The target was dihydrofolate reductase from a Planctomycetota bacterium.

Target sequence: MDFSIIVAMDEKGGIGKDGGLPWKLSKDMKHFRETTIGEGNNTVIMGRKTWDSIPDKFRPLPNRKNIVLSRQENLILPKNTQLAHSLNQALEQTRHNGEVFVIGGGAIYQEALNHPACKTVYLTAVHASFDCDTFFLPDESKWTLVSDSPIQEENNLHFSFCVYRA

Starting nanobody, numbered sequentially along the chain: QVQLVESGGGLVQPGGSLRLSCVDSRSIKGIISWNWYRQAPGKERELVAALLSSGRTEYADSVKGRFTISRDNAKNTVYLQMRDLKPEDTAVYYCNLFLFLSRSGGPWGQGTQVTVSS

Computed backbone of the complex, before any changes:
């Protein structure tokens, strides 16, 4: 039951500040949506804080099975959203014919990076430095670059899309 | 800790050329891109050129056609060849590595001054 991480990070490995992104990149949001939706049978796994950060009208994320990680037994979730108490429990709930993406936040990303079933990282590399408080910390010895995109530019920021495989 | 050392700056007349070098004292893995930035007095640091690990290159519009980024893997050295230099190219030039590695971002060099004046 292999799964992927999808993440955007700055030059310091920063992925967030105060529960949000320090950048606003519509091209990255489109990339995220298209990658995680794929053919429509995919699952996204996220921590409670990431779930809470999505505005109510946009959650659950459409056209994807949403799984929220929380130790809270009585968490109230919409009908099309499932609760799991661990990453392994979430993986047992996924569809065998779809792709699975861990979409944050920071603690869940670190758990995912250490998981033997984590095989792919979809990375947006943002060529700038921000004052982030949350970081993505891969062990580069496990990961090989498979592809990258040309550098994009939006809002005076440069970024590229990279794919790494274990 | 990785250290980056820039060299090759100096004083040059308009229309002249310089070749900047950036040497990595240790071999580094997990590089997303090698970058050259510059910072003129009173201005923000700006990306001038990037060499992605795939071999793709990108340049700021202000230097396209005049600057070329390249790398010599055997020497662990990244170059910025600057041609047809203009007074507006005057700045401190920095090299930087963007790493797919946790911790502190990629290392930055100390910078090398380029001054273009008659």

Every structure and outcome here was computed, so "better" and "worse" describe predicted interfaces and not measured affinities.

The first round combined I31V in the binder's CDR1 with E58S in CDR2. Ile31 had no steady contact with the target, while Glu58 lay against the target's Ile151. The short version for this pair: likely better binding than the start. Val31 also made no steady contact, Ser58 still met Ile151, and the binder's Ser54 gained a backbone hydrogen bond to the target's Asp148. Removing a negative charge near an acidic stretch may have helped, though neither edit was tested alone. This design became the current lead.

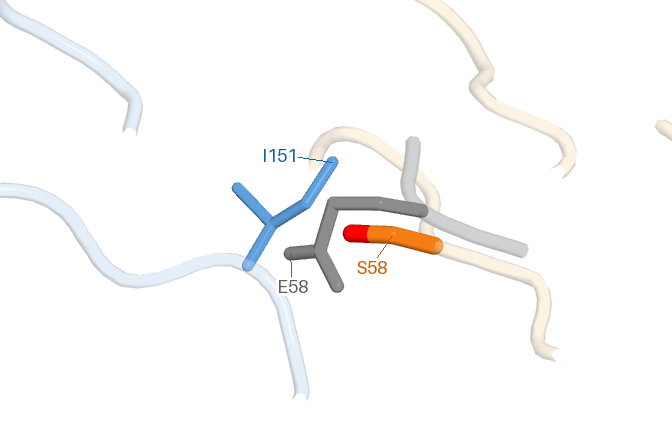
E58S beside the target's Ile151, with the old side chain gray, the new one orange and target residues blue. Here and below, any dashes link polar atoms that lie close in one sampled model; a bond that most other predictions lack is treated as absent in the text.

Round two tried F98H in CDR3, where phenylalanine rested against the target's Asp10, Glu11, Ala125, Val126 and His127. The variant was predicted to bind less tightly than the current lead. Histidine hydrogen-bonded to His127 but lost Asp10 and Val126, suggesting that a smaller, polar ring covered this patch less well. Phe98 stayed.

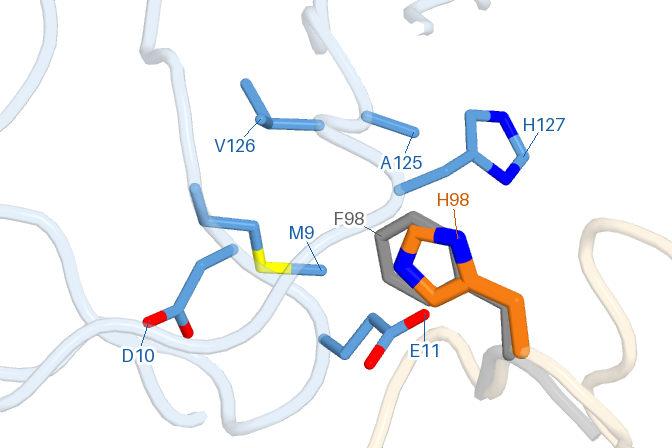
F98H among the target's Asp10, Glu11, Ala125, Val126 and His127.

Round three paired L52Y in CDR2 with F98E. Leu52 touched the target's Asp148 and Ile151, and Phe98 covered its usual patch. Predicted affinity fell sharply. The binder adopted a different pose, in which neither new residue made steady contact. A carboxylate facing Asp10 and Glu11 was a plausible cause, but the bulkier tyrosine could also have contributed. Both edits were dropped.

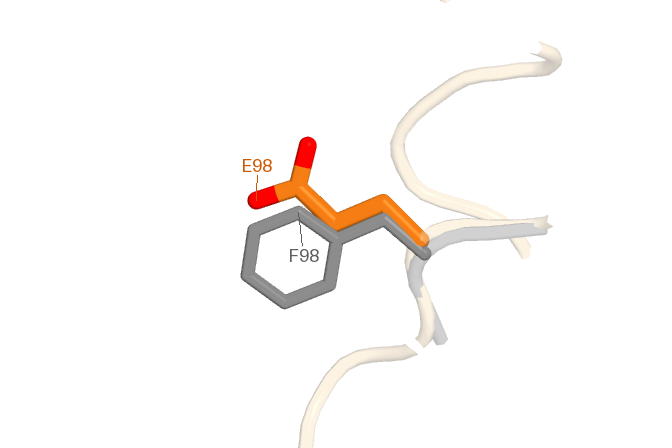
F98E, with the old binder laid onto the new pose and no target residue close enough to draw.

Round four made S104G in CDR3, at a serine that only grazed the target's Lys12. With S104G installed, the nanobody was predicted to be a superior binder. Glycine also just brushed Lys12, so the contacts did not explain the gain, although added backbone freedom might have let the loop settle. The edit joined the current lead.

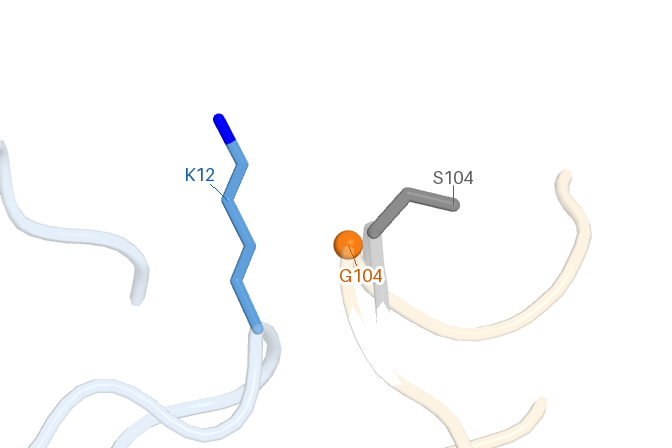
S104G next to the target's Lys12.

Round five tested F98Y, adding a hydroxyl to the ring that lay across the target's Asp10, Glu11 and Ala125 to His127. The short version: likely worse binding. Tyrosine kept those contacts and added hydrogen bonds to the backbone of Met9, Asp10 and Val126, while the binder's Leu101 lost the target's Pro138. Burying a hydroxyl means stripping away its water, and that cost, or a shift in the loop, may have outweighed the new bonds. The edit was not kept.

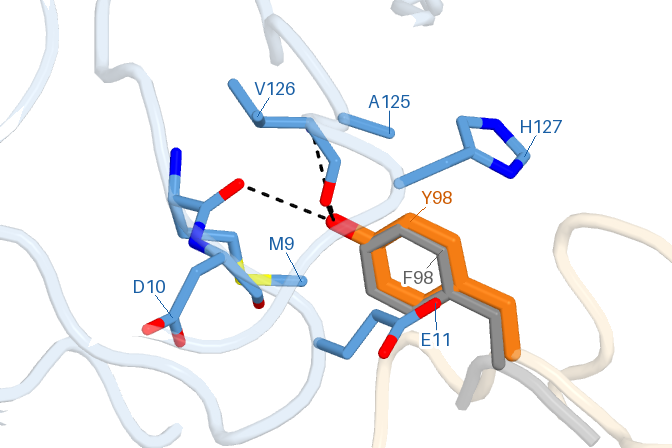
F98Y with the target's Met9, Asp10, Glu11 and Ala125 to His127.

Round six introduced R103S in CDR3, where arginine made only glancing contact with the target's Lys12 and Leu137. This variant was expected to bind about as tightly as the current lead. Serine settled against Leu137, and the binder's Leu101 came away from Pro138. The arginine apparently contributed little, and the current lead was unchanged.

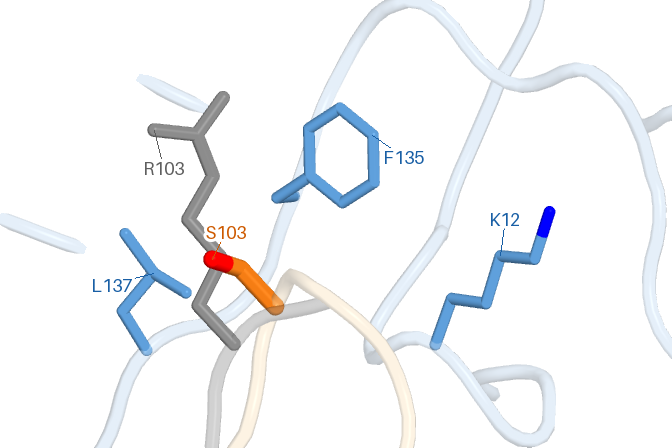
R103S near the target's Lys12, Phe135 and Leu137.

Round seven combined S54K in CDR2 with F98L. Ser54 hydrogen-bonded to the target's Asp148 through both side chain and backbone, and Phe98 spanned the patch from Glu11 to Val126. Predicted affinity went down steeply. Lysine touched Leu145 and Asp148 and kept the backbone bond, but formed no salt bridge to replace the hydroxyl's bond. Leucine reached only Glu11 and His127. Either loss could have mattered, and both edits were discarded.

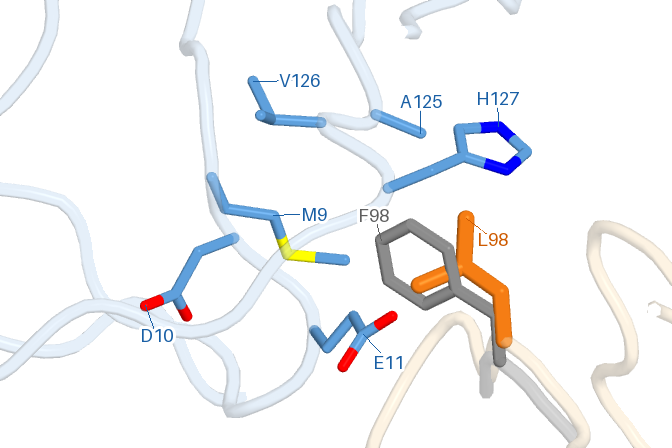
F98L facing the target's Asp10, Glu11, Ala125, Val126 and His127.

Round eight tried S53R in CDR2, at a serine that barely reached the target's Leu145 and Asp148. With S53R installed, the model gave an equivalent binder. Arginine lay against Leu145 without pairing with Asp148, and the binder's Phe100 lost the target's Phe136. A positive charge merely placed near an acid seemed to earn little, and Ser53 remained.

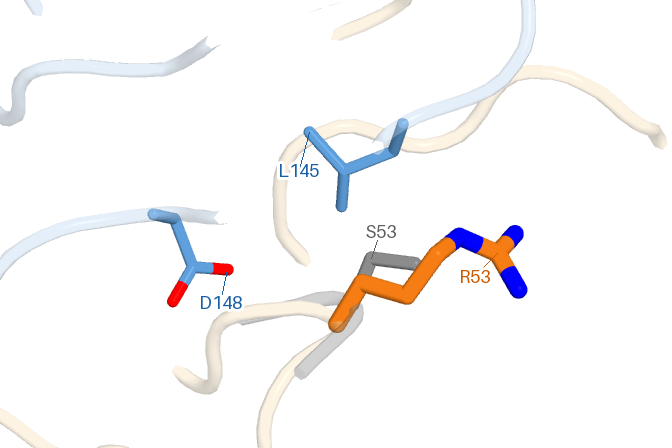
S53R beside the target's Leu145 and Asp148.

Round nine joined S58L to F98L. Ser58 touched the target's Ile151, and Phe98 still held Asp10, Glu11 and Ala125 to His127. The short version for the pair: likely much worse binding. Leu58 added the target's His158, but the binder's Leu52 contact and Ser54 backbone bond with Asp148 both disappeared. Leu98 again met only Glu11 and His127. Its presence in both steep declines made it a suspect, although it was never tested alone. Neither edit was kept.

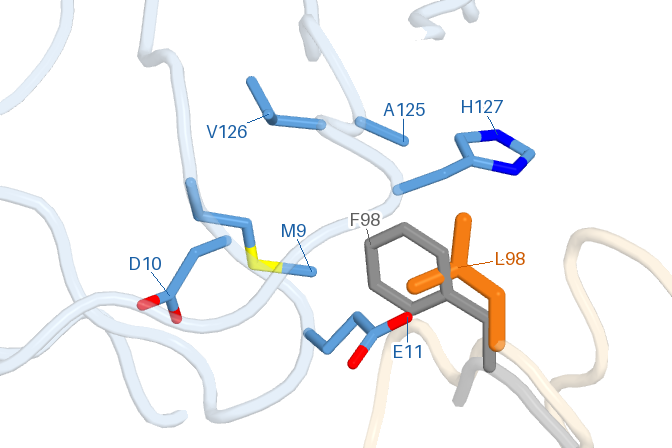
F98L with the target's Met9 to Glu11 and Ala125 to His127.

Round ten paired S54N with R103I. Ser54 was hydrogen-bonded to the target's Asp148, while Arg103 skimmed Lys12 and Leu137. The variant was predicted to bind far less tightly than the current lead. Asn54 kept a side-chain bond to Asp148 but lost the backbone one, and Ile103 hardly met Leu137. The binder's Leu52 also left Asp148, and Arg56 lost its bond to that residue's backbone. New hydrogen bonds from the binder's Asn35 to the target's Glu11 and His127 did not compensate. A loosened CDR2 was the likeliest explanation, though the edits were not separated. Both were dropped.

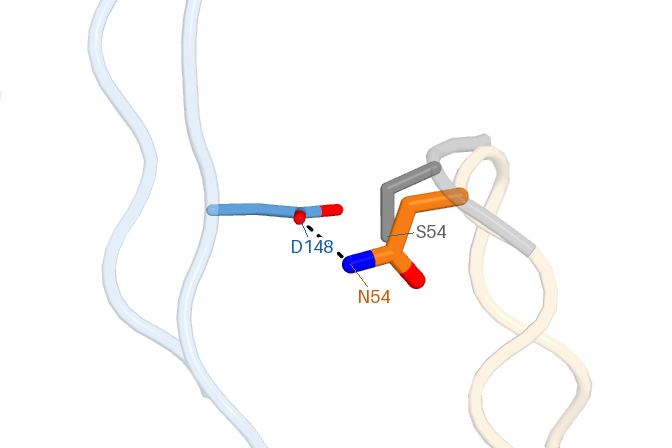
S54N at the target's Asp148.

Round eleven made L101S in CDR3, where leucine leaned on the target's Pro138 and Glu140. Predicted affinity went up. Serine stayed against Pro138 and hydrogen-bonded to its backbone. The binder's Phe100 traded Val121 and Phe136 for Glu140, and framework Leu47 reached the target's His127. A short hydroxyl side chain probably suited this spot because it could satisfy a backbone carbonyl, which leucine could not. Ser101 entered the current lead.

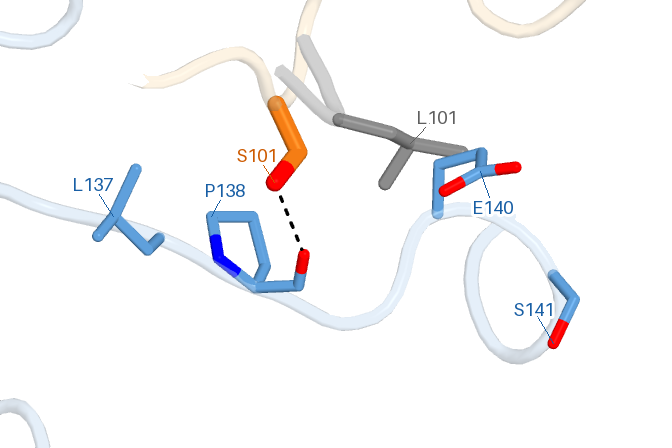
L101S beside the target's Leu137, Pro138, Glu140 and Ser141.

Round twelve combined I28Y in CDR1 with G104Y. Ile28 had no steady target contact, and Gly104 by then shared a backbone-to-backbone hydrogen bond with the target's Lys12. With both tyrosines installed, the design was predicted to be a superior binder. Tyr28 made no steady contact, Tyr104 only grazed Lys12, and the binder's Leu47 lost His127. These contacts did not account for the gain, and neither edit could be credited alone. Both were carried forward.

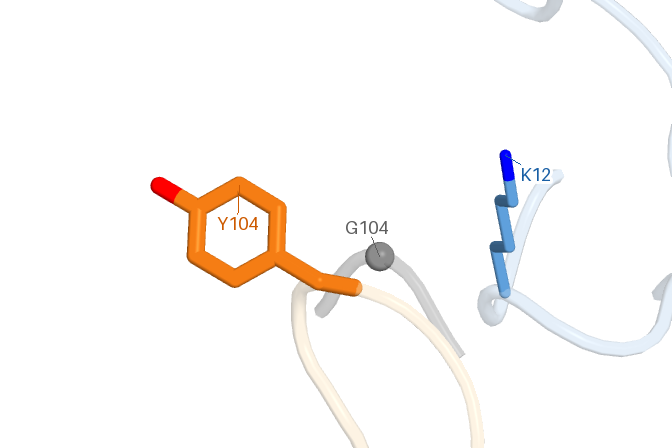
G104Y near the target's Lys12.

Round thirteen tested S58R with G106D in CDR3. Ser58 sat against the target's Ile151, and Gly106 scarcely touched Glu11. The short version: likely worse binding. Arg58 formed a salt bridge with Glu153, hydrogen-bonded to the Ile151 backbone and touched His158, while Asp106 met Lys12. As in the S58L design, however, the Leu52 contact and Ser54 backbone bond with the target's Asp148 were lost. Bulk at position 58 may have displaced CDR2, or the new acid near Glu11 may have been unfavorable. The pair was set aside.

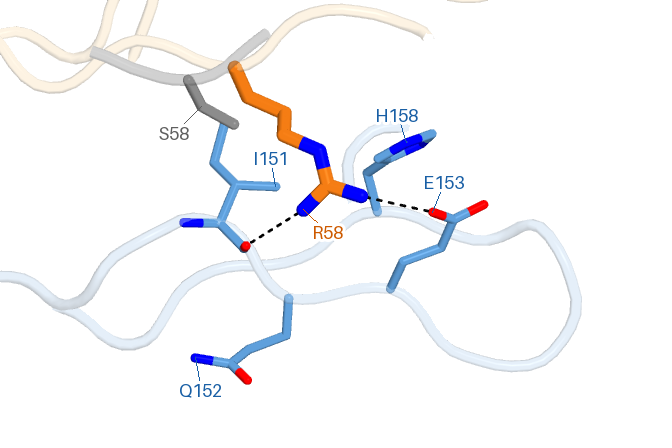
S58R among the target's Ile151, Gln152, Glu153 and His158.

Round fourteen tried S101I, replacing the serine that touched the target's Pro138 and bonded to its backbone. This variant was expected to bind less tightly than the current lead. Isoleucine lay against Asp139 and Glu140 instead, and the binder's Phe100 exchanged Glu140 for Val121. Giving up a hydrogen bond to put hydrocarbon beside acids was probably a poor trade, and serine stayed.

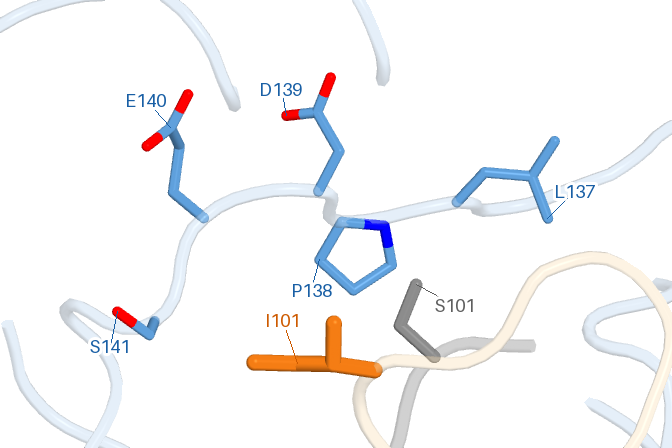
S101I along the target's Leu137 to Ser141.

Round fifteen made S101Y at the same Pro138-bonded serine. Predicted affinity decreased. Tyrosine touched the target's Pro138 and Glu140 without the hydrogen bond, and the binder's Phe100 left Glu140 for Val121 and Phe136. A hydroxyl at the far end of a ring was presumably too distant to stand in for serine's. The edit was not adopted.

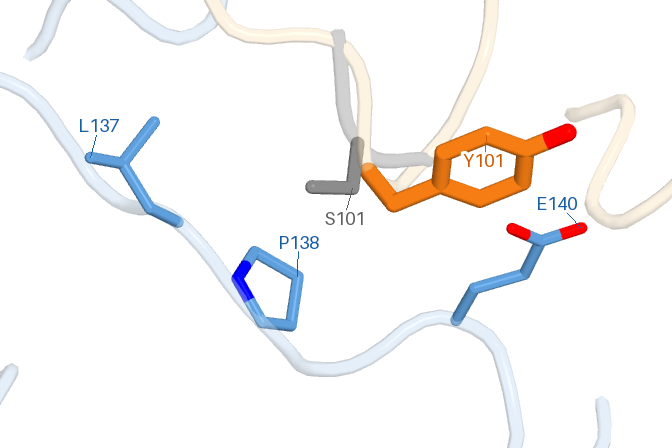
S101Y with the target's Leu137, Pro138 and Glu140.

Round sixteen tested S101V, again in place of the serine contacting the target's Pro138. With S101V installed, the model gave an inferior binder. Valine touched Pro138 and Glu140 but could not make the hydrogen bond, and no contacts changed elsewhere. Since even this small side chain fell short, serine's advantage probably came from its hydroxyl as well as its size. Ser101 was retained.

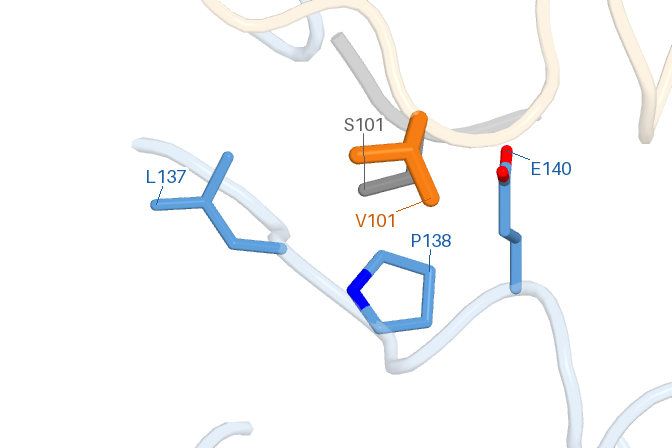
S101V beside the target's Leu137, Pro138 and Glu140.

Round seventeen introduced F98M, where the ring covered the target's Asp10, Glu11, Ala125, Val126 and His127. The short version: likely no change in binding. Methionine kept all of these but Asp10. Unlike leucine it still reached Ala125 and Val126, and unlike histidine or tyrosine it brought no strongly polar group. Nonpolar coverage thus seemed to matter more than aromaticity. The current lead kept Phe98.

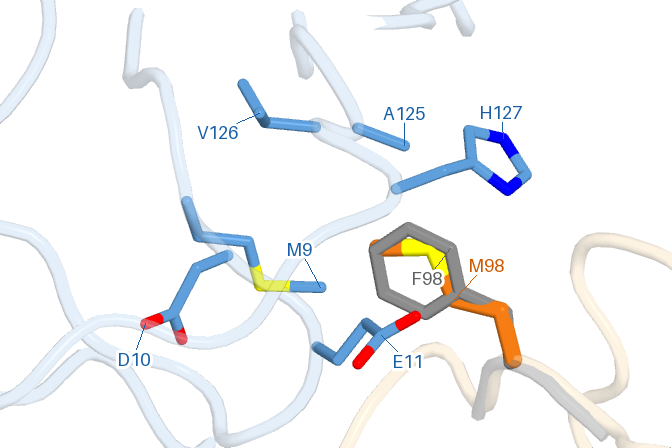
F98M against the target's Glu11, Ala125, Val126 and His127.

Round eighteen paired F98R with F100Y in CDR3. Phe98 occupied its familiar patch, and Phe100 nestled among the target's Leu123, Pro138, Glu140, Trp143 and Tyr164. The variant was predicted to bind far less tightly than the current lead. It could not be placed reliably on the target, so no new contacts could be read. Making both nonpolar anchors more polar may have undone the interface, but their separate effects were unknown. Both edits were dropped.

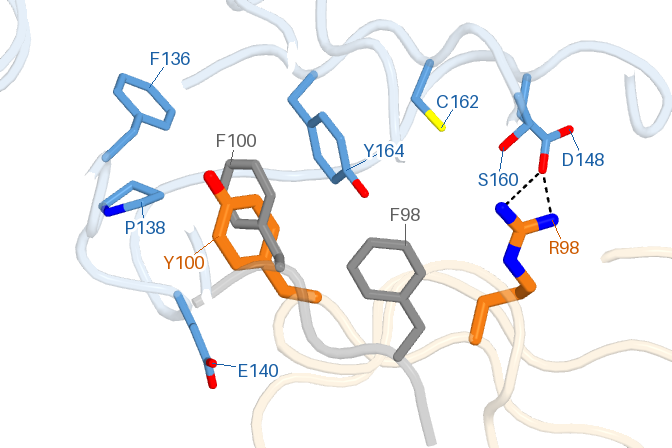
F100Y and F98R, with target residues including Phe136, Pro138, Glu140 and Tyr164.

The best design overall came from round twelve and differed from the start by I28Y, I31V, E58S, L101S and S104Y. It had a confidently modelled interface and was predicted to bind far better than the starting nanobody.

Final sequence: QVQLVESGGGLVQPGGSLRLSCVDSRSYKGVISWNWYRQAPGKERELVAALLSSGRTSYADSVKGRFTISRDNAKNTVYLQMRDLKPEDTAVYYCNLFLFSSRYGGPWGQGTQVTVSS

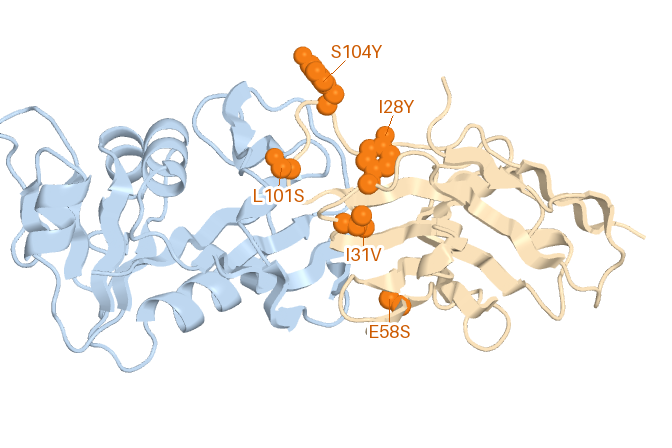
The final complex, with the target pale blue, the binder pale orange and side chains that differ from the start as orange spheres.

For this target, the predictions favored a CDR3 with broad nonpolar anchors. Position 98 needed to span the target's Glu11, Ala125, Val126 and His127, as phenylalanine or methionine did. Phe100 filled the largely hydrophobic site around Leu123, Pro138, Trp143 and Tyr164, though it was never varied alone. At 101, serine bonded to the Pro138 backbone was preferred over leucine, isoleucine, valine and tyrosine.

The favored designs also held the target's Asp148 through CDR2, with Leu52 packing against it, Ser54 hydrogen-bonding and Arg56 forming a salt bridge, while a small Ser58 sat by Ile151. In the framework, Tyr37 bonded to the target's Glu11 and Leu47 touched His158, and CDR1's Ile32 met Ala125. Positions 53 and 103 each tolerated a swap between serine and arginine.

The predictions argued against polar side chains at 98 and hydrophobic ones at 101. Less certainly, since the evidence came from paired edits, they disfavored charge or leucine at 98 and larger residues at 54 or 58. New hydrogen bonds and salt bridges did not pay when they came with a weaker hold on Asp148 or thinner coverage of the Val126 patch.